A phenylalanine on one strand of bacterial desulfoferrodoxin marked the site where a 65-residue minibinder paired its own strands with those of this target. All structures here were predictions, and each effect on binding was estimated from the modelled interface, not measured.

Target sequence: MAKATFYKCNESGDIIVKLAGGSANPACCGKDMVELKANTTDAATEKHVPVVSVDGDVLTATVGEVEHPMLDEHFINFVYVETESGMLVKQLNPGEAPTASFNLNGEKAVAVYEYCNLHGLWVAEL

Starting binder: GVRIAGWRVFTVDRDAFLVVRAPSEPRPDTEWRVRPRVDADGRPYLELVATSPERTLRARLPAAR

Folding the sequences together gives this model.
């Protein structure tokens, strides 16, 4: 898989990621979706850039160096791991810790993304 | 679009997409994996695997490239 590319529908709040294909720009509600650019929102980097550790085949990502809130109106919605050949994603919910663990099954992780519903997309390159 | 294990995967032309956030459709905790694979006839496809504590669901998409 190529570099992870994320899009947002501003009308619905839906976030999608491209799995395969060329350069098509997806649409929602009759408008092109907006490509999200990681690490571009004016917000606290220490609370948003994932802190990543890999122990054997297990990757653990915690958002962030300073723990991010996990409230109904303000929380980390998902953690996404880009590997050399594919991807993994887990949803997070309000009231949970802002952390996710993944079994890489021998794949090499190259980046970890997270999405904050108020402060956008953030990435730690590995 | 195509729905798999309560998640939405859809295609536009030859591109495939996974919905990773849908505010109007909350989901239980599920891990998605997507990786390129080759079938017994040498044809490429994307393997999609949704894993929860209770079950694993699998789907295939034709590789767009």
């Amino acid at each position: 898989m190529a570099k992870a590319t994320f899009y947002k529908c501003n009308e619905s709040g839906d976030i999608i990621v491209k799995l395969a294909g060329g350069s098509a720009n997806p649409a929602c509600c009759g408008k092109d979706m907006v490509e999200l650019k990681a690490n571009t929102t004016d917000a606290a980097t220490e609370k948003h850039v994932p802190v990543v550790s890999v122990d054997g085949d297990v990757l653990t990502a915690t958002v962030g160096e300073v723990e991010h809130p996990m409230l109904d109106e303000h929380f980390i919605n998902f953690v996404y791991v880009e590997t050399e050949s594919g991807m993994l994603v887990k949803q997070l919910n309000p009231g949970e810790a802002p952390t996710a663990s993944f079994n890489l099954n021998g794949e090499k992780a190259v980046a970890v993304y997270e999405y904050c519903n108020l402060h956008g997309l953030w990435v730690a390159e590995l | 679009g195509v729905r798999i294990a309560g998640w939405r995967v859809f295609t536009v032309d030859r591109d495939a997409f996974l919905v990773v956030r849908a505010p109007s459709e909350p989901r239980p905790d599920t891990e998605w994996r997507v990786r390129p694979r080759v079938d017994a006839d040498g044809r490429p496809y994307l393997e999609l695997v949704a894993t929860s504590p209770e079950r694993t669901l699998r789907a295939r998409l034709p590789a767009a490239r």

That phenylalanine, target Phe78, lay against binder Val20 and Arg21. Each design carried one binder mutation and was compared with the baseline, the best design up to that point.

## Design 1: Pro36→Arg

Pro36→Arg, in the binder's fourth strand, was predicted to improve binding and was carried forward. Proline had rested against target Ser85, whereas arginine formed a backbone-to-backbone hydrogen bond with it. Proline lacks an amide hydrogen, so replacing it probably let the strand pairing extend.

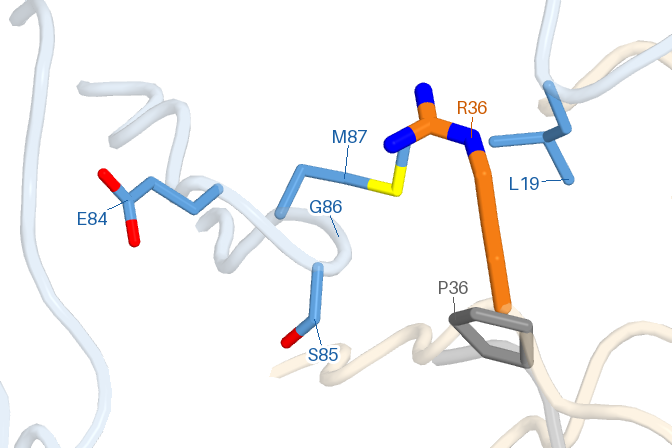
Pro36→Arg near target Ser85, with the old side chain gray, the new one orange and target residues blue. In every panel, a dashed line is a polar contact in that particular model; some don't hold up in repeat predictions, and the text doesn't count them.

## Design 2: Arg21→Asn

Predicted affinity increased with Arg21→Asn in the third strand, which joined the baseline. Both residues contacted target Ile15, Asn77 and Phe78 alike. Binder Arg27, however, gained contacts with target Asn77 and Leu92, suggesting that the shorter side chain made room for it.

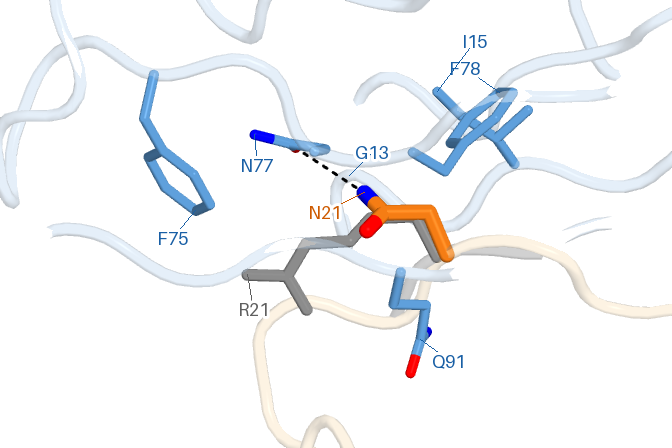
Arg21→Asn beside target Ile15, Asn77 and Phe78.

## Design 3: Arg35→Asn

Arg35→Asn, in the fourth strand, left predicted binding about the same and was not kept. A salt bridge to target Glu107 gave way to a hydrogen bond with target Ser85, perhaps an even trade.

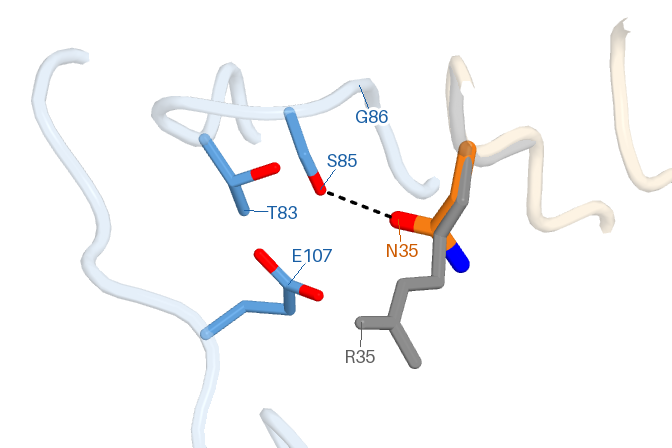
Arg35→Asn with target Ser85 and Glu107.

## Design 4: Asp15→Gly

The third-strand mutation Asp15→Gly was computed to be neutral, so the baseline stood. Aspartate had hydrogen-bonded to the backbone of target Gly22 and Ala24, while glycine only grazed that loop. The contacts did not explain why this loss cost so little.

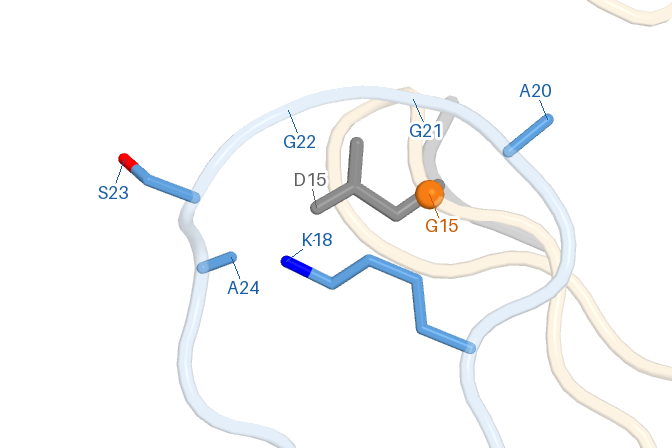
Asp15→Gly beside target Gly21, Gly22 and Ala24.

## Design 5: Arg33→His

Arg33→His, in the fourth strand, scored level with the baseline and was set aside. Histidine stayed against target Leu88 and bonded to Glu107 instead of the Asn103 and Leu104 backbone. This bond, and a new salt bridge from binder Glu31 to target Lys90, may have compensated.

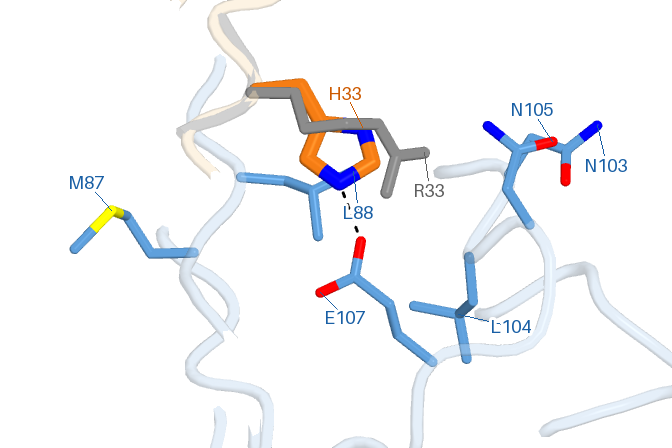
Arg33→His among target Leu88, Asn103, Leu104 and Glu107.

## Design 6: Glu31→His

Predicted binding was weaker with Glu31→His in the fourth strand, and glutamate was retained. It had lain against target Leu88, Lys90 and Phe102, of which histidine kept only Lys90. Removing a negative charge beside that lysine was a plausible cause.

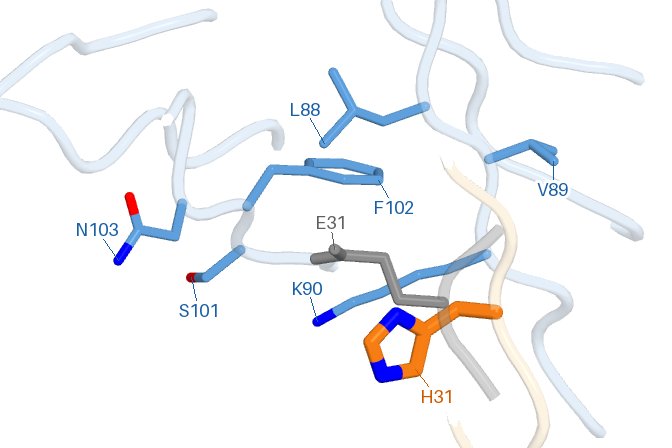
Glu31→His near target Leu88, Lys90 and Phe102.

## Design 7: Val20→Tyr

Val20→Tyr, in the third strand, scored far below the baseline and was dropped. Valine had nestled among target Phe6, Ile15, Ile16, Val17, Phe78 and Val89. Of these, tyrosine kept only Ile15 and Phe78, reaching toward Asn77 and Gln91 instead. Its ring was probably too large for the hydrophobic pocket.

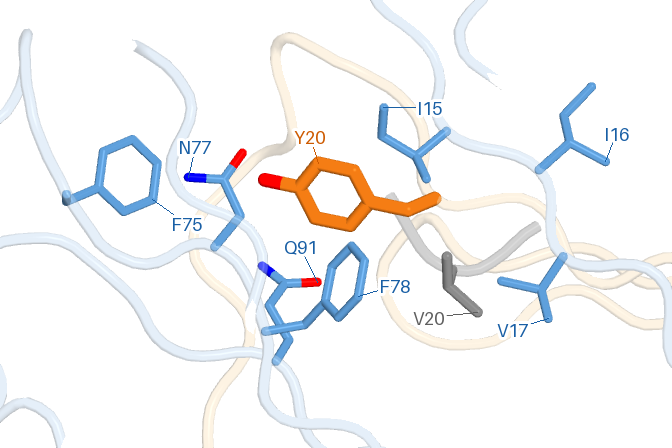
Val20→Tyr among target Ile15, Asn77, Phe78 and Gln91.

## Design 8: Arg35→Met

With Arg35→Met, predicted affinity was essentially unchanged, and the baseline stayed. Methionine lay along target Ser85, Gly86 and Glu107 without arginine's salt bridge. Like the asparagine variant, it suggested that this bridge was dispensable.

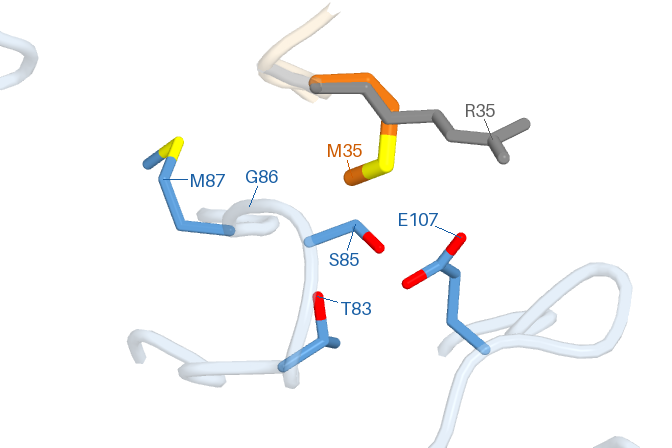
Arg35→Met alongside target Ser85, Gly86 and Glu107.

## Design 9: Arg27→Gln

The loop mutation Arg27→Gln was computed to be unfavorable and was discarded. Arginine had touched target Phe75, Asn77, Gln91 and Asn93 and hydrogen-bonded to the backbone of Asn77 and Leu92. Glutamine offered only a bond from its own backbone to target Gln91, probably lacking arginine's reach.

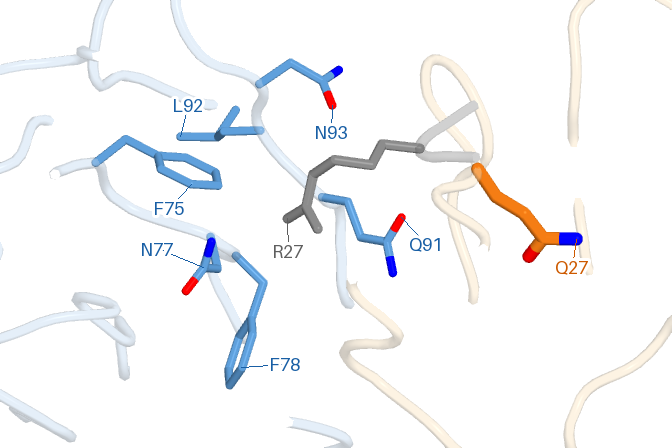
Arg27→Gln near target Phe75, Asn77, Gln91 and Leu92.

## Design 10: Arg14→Leu

Arg14→Leu, in another loop, made no appreciable difference to predicted binding and was not adopted. Either residue merely brushed target Ala20 and Gly21, so there was apparently little to gain or lose.

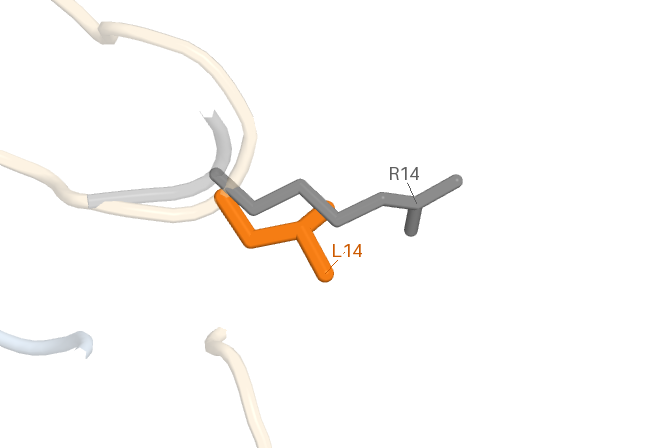
Arg14→Leu, with no target residue close enough to be drawn.

## Design 11: Glu31→Tyr

Predicted affinity decreased sharply with Glu31→Tyr, which was rejected. Tyrosine preserved the contacts with target Leu88, Lys90 and Phe102, but binder Val20 and Arg27 lost some packing. As with histidine, the missing charge may have mattered, although the contacts did not fully explain the size of the drop.

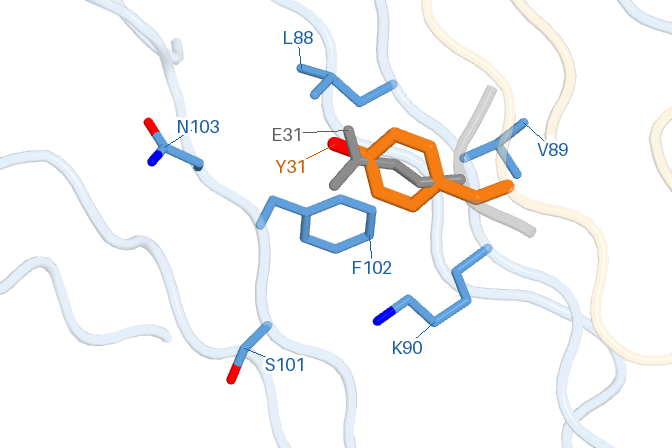
Glu31→Tyr against target Leu88, Lys90 and Phe102.

## Design 12: Arg27→Pro

Arg27→Pro was predicted to impair binding severely, and arginine stayed. Proline touched only target Gln91, while binder Val20 lost contact with target Phe6 and Val89. Beyond removing arginine's hydrogen bonds, the rigid ring may have reshaped the loop and shifted the binder.

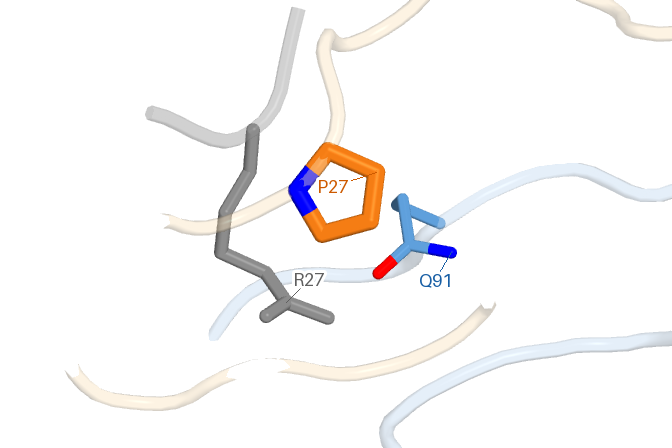
Arg27→Pro near target Gln91, with the old binder laid onto the new pose.

## Design 13: Phe17→Asp

Phe17→Asp, in the third strand, scored below the baseline and went no further. The ring had covered target Tyr7, Ile16, Val17, Lys18 and Pro26. Aspartate kept Ile16 and formed a salt bridge with Lys18, apparently too little to replace broad nonpolar packing.

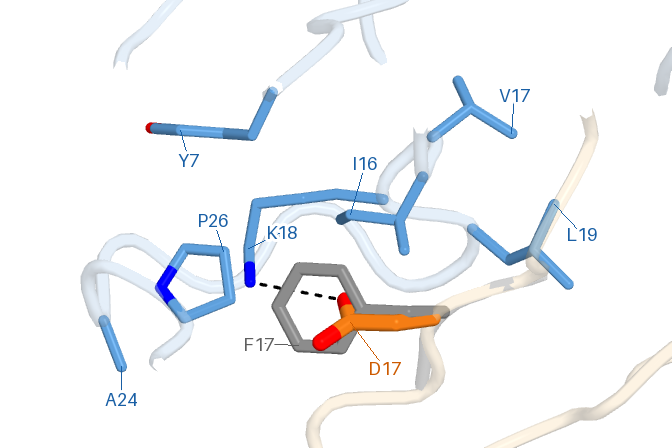
Phe17→Asp among target Tyr7, Ile16, Lys18 and Pro26.

## Design 14: Asn21→Val

Asn21→Val weakened predicted binding and was not retained. Valine still met target Ile15, Asn77 and Phe78, but its side chain could not hydrogen-bond to Asn77. Both arginine and asparagine had made that bond, pointing to a preference for a polar group here.

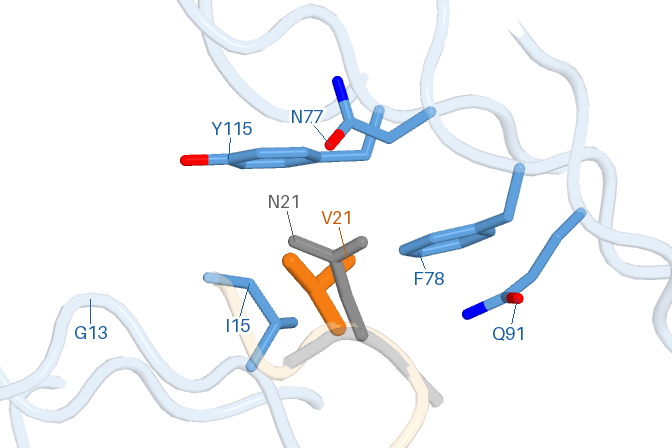
Asn21→Val beside target Ile15, Asn77 and Phe78.

## Design 15: Arg27→Ala

Predicted affinity decreased with Arg27→Ala, leaving the baseline in place. Arginine's network shrank to a bond from alanine's backbone to target Gln91. Together with glutamine and proline, this implied that the long, hydrogen-donating side chain itself mattered.

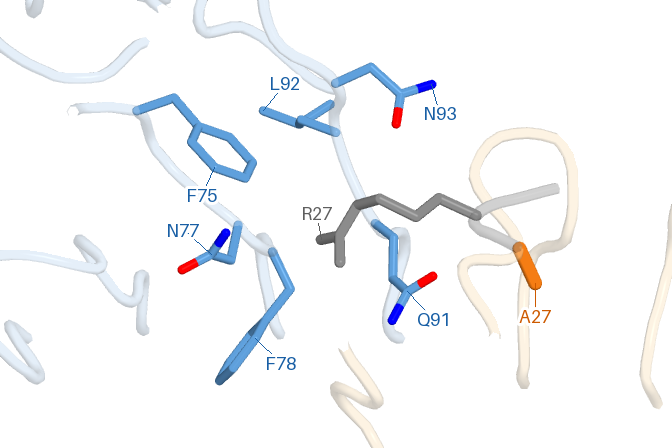
Arg27→Ala near target Asn77, Gln91 and Leu92.

## Design 16: Trp32→Leu

Trp32→Leu, in the fourth strand, was computed to be favorable and entered the baseline. Leucine kept the backbone pairing with target Val89 but lost tryptophan's packing against it. Meanwhile, binder Val9, Phe10 and Leu18 gained contacts with target Leu19, Pro26 and Val17, respectively. The smaller residue may have let the binder's sheet settle more closely elsewhere.

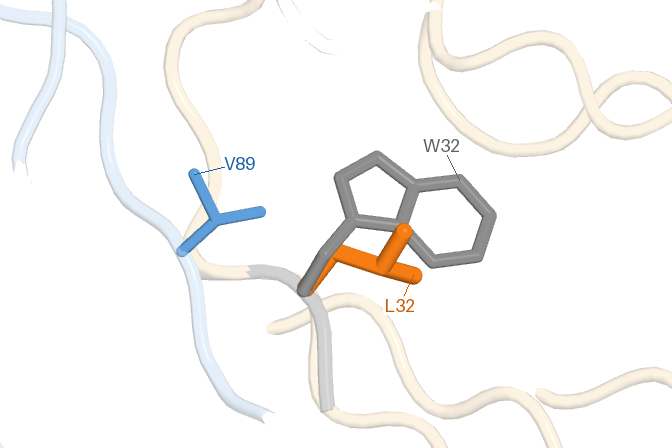
Trp32→Leu next to target Val89.

## Design 17: Trp7→Ile

Trp7→Ile, in the second strand, scored below the new baseline and was left out. Tryptophan had leaned on target Val89 and Gln91, whereas isoleucine made no lasting contact. It was probably too short to span the gap.

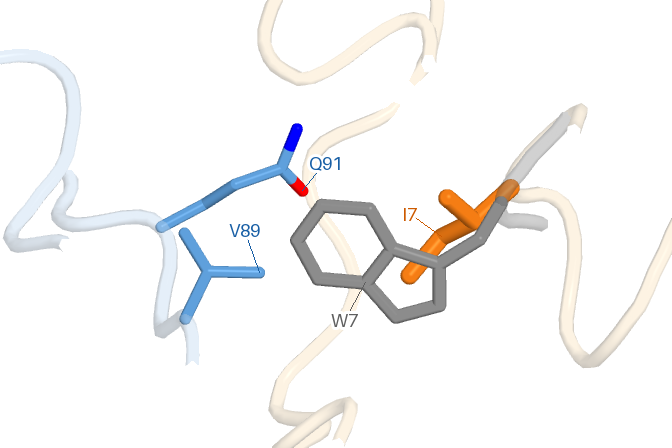
Trp7→Ile with target Val89 and Gln91.

## What the predictions favored

Design 16 was the best overall, combining Pro36→Arg, Arg21→Asn and Trp32→Leu. It scored far above the starting binder, and its interface was predicted with confidence.

Final binder: GVRIAGWRVFTVDRDAFLVVNAPSEPRPDTELRVRRRVDADGRPYLELVATSPERTLRARLPAAR

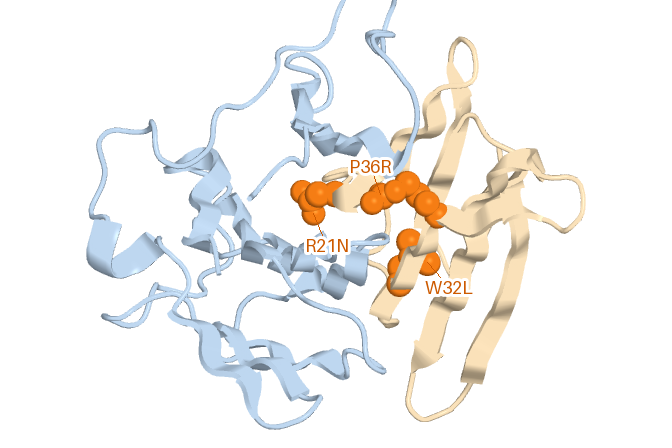
The final complex, with the target pale blue, the binder pale orange and the side chains that differ from the start as orange spheres.

The predictions favored backbone pairing along two binder strands. Binder positions 16, 18, 20 and 21 paired with the target stretch from Ile15 to Ala20, while binder positions 32, 34 and 36 paired with target Val89, Met87 and Ser85.

For nonpolar packing, they favored a compact Val20 in the pocket beside target Phe78, an aromatic Phe17 against target Tyr7 and Pro26, and a large Trp7 reaching target Val89. The preferred polar residues on the binder were Asn21 bonding to target Asn77, Arg27 reaching the backbone of target Asn77 and Leu92, and an acidic Glu31 beside target Lys90.

Binder positions 14, 15, 33 and 35 tolerated the mutations tried. The models argued against a bulky ring at binder position 20 or 32, proline at 27 or 36, shorter side chains at 7 or 27, aspartate at 17, valine at 21, and histidine or tyrosine in place of the acid at 31.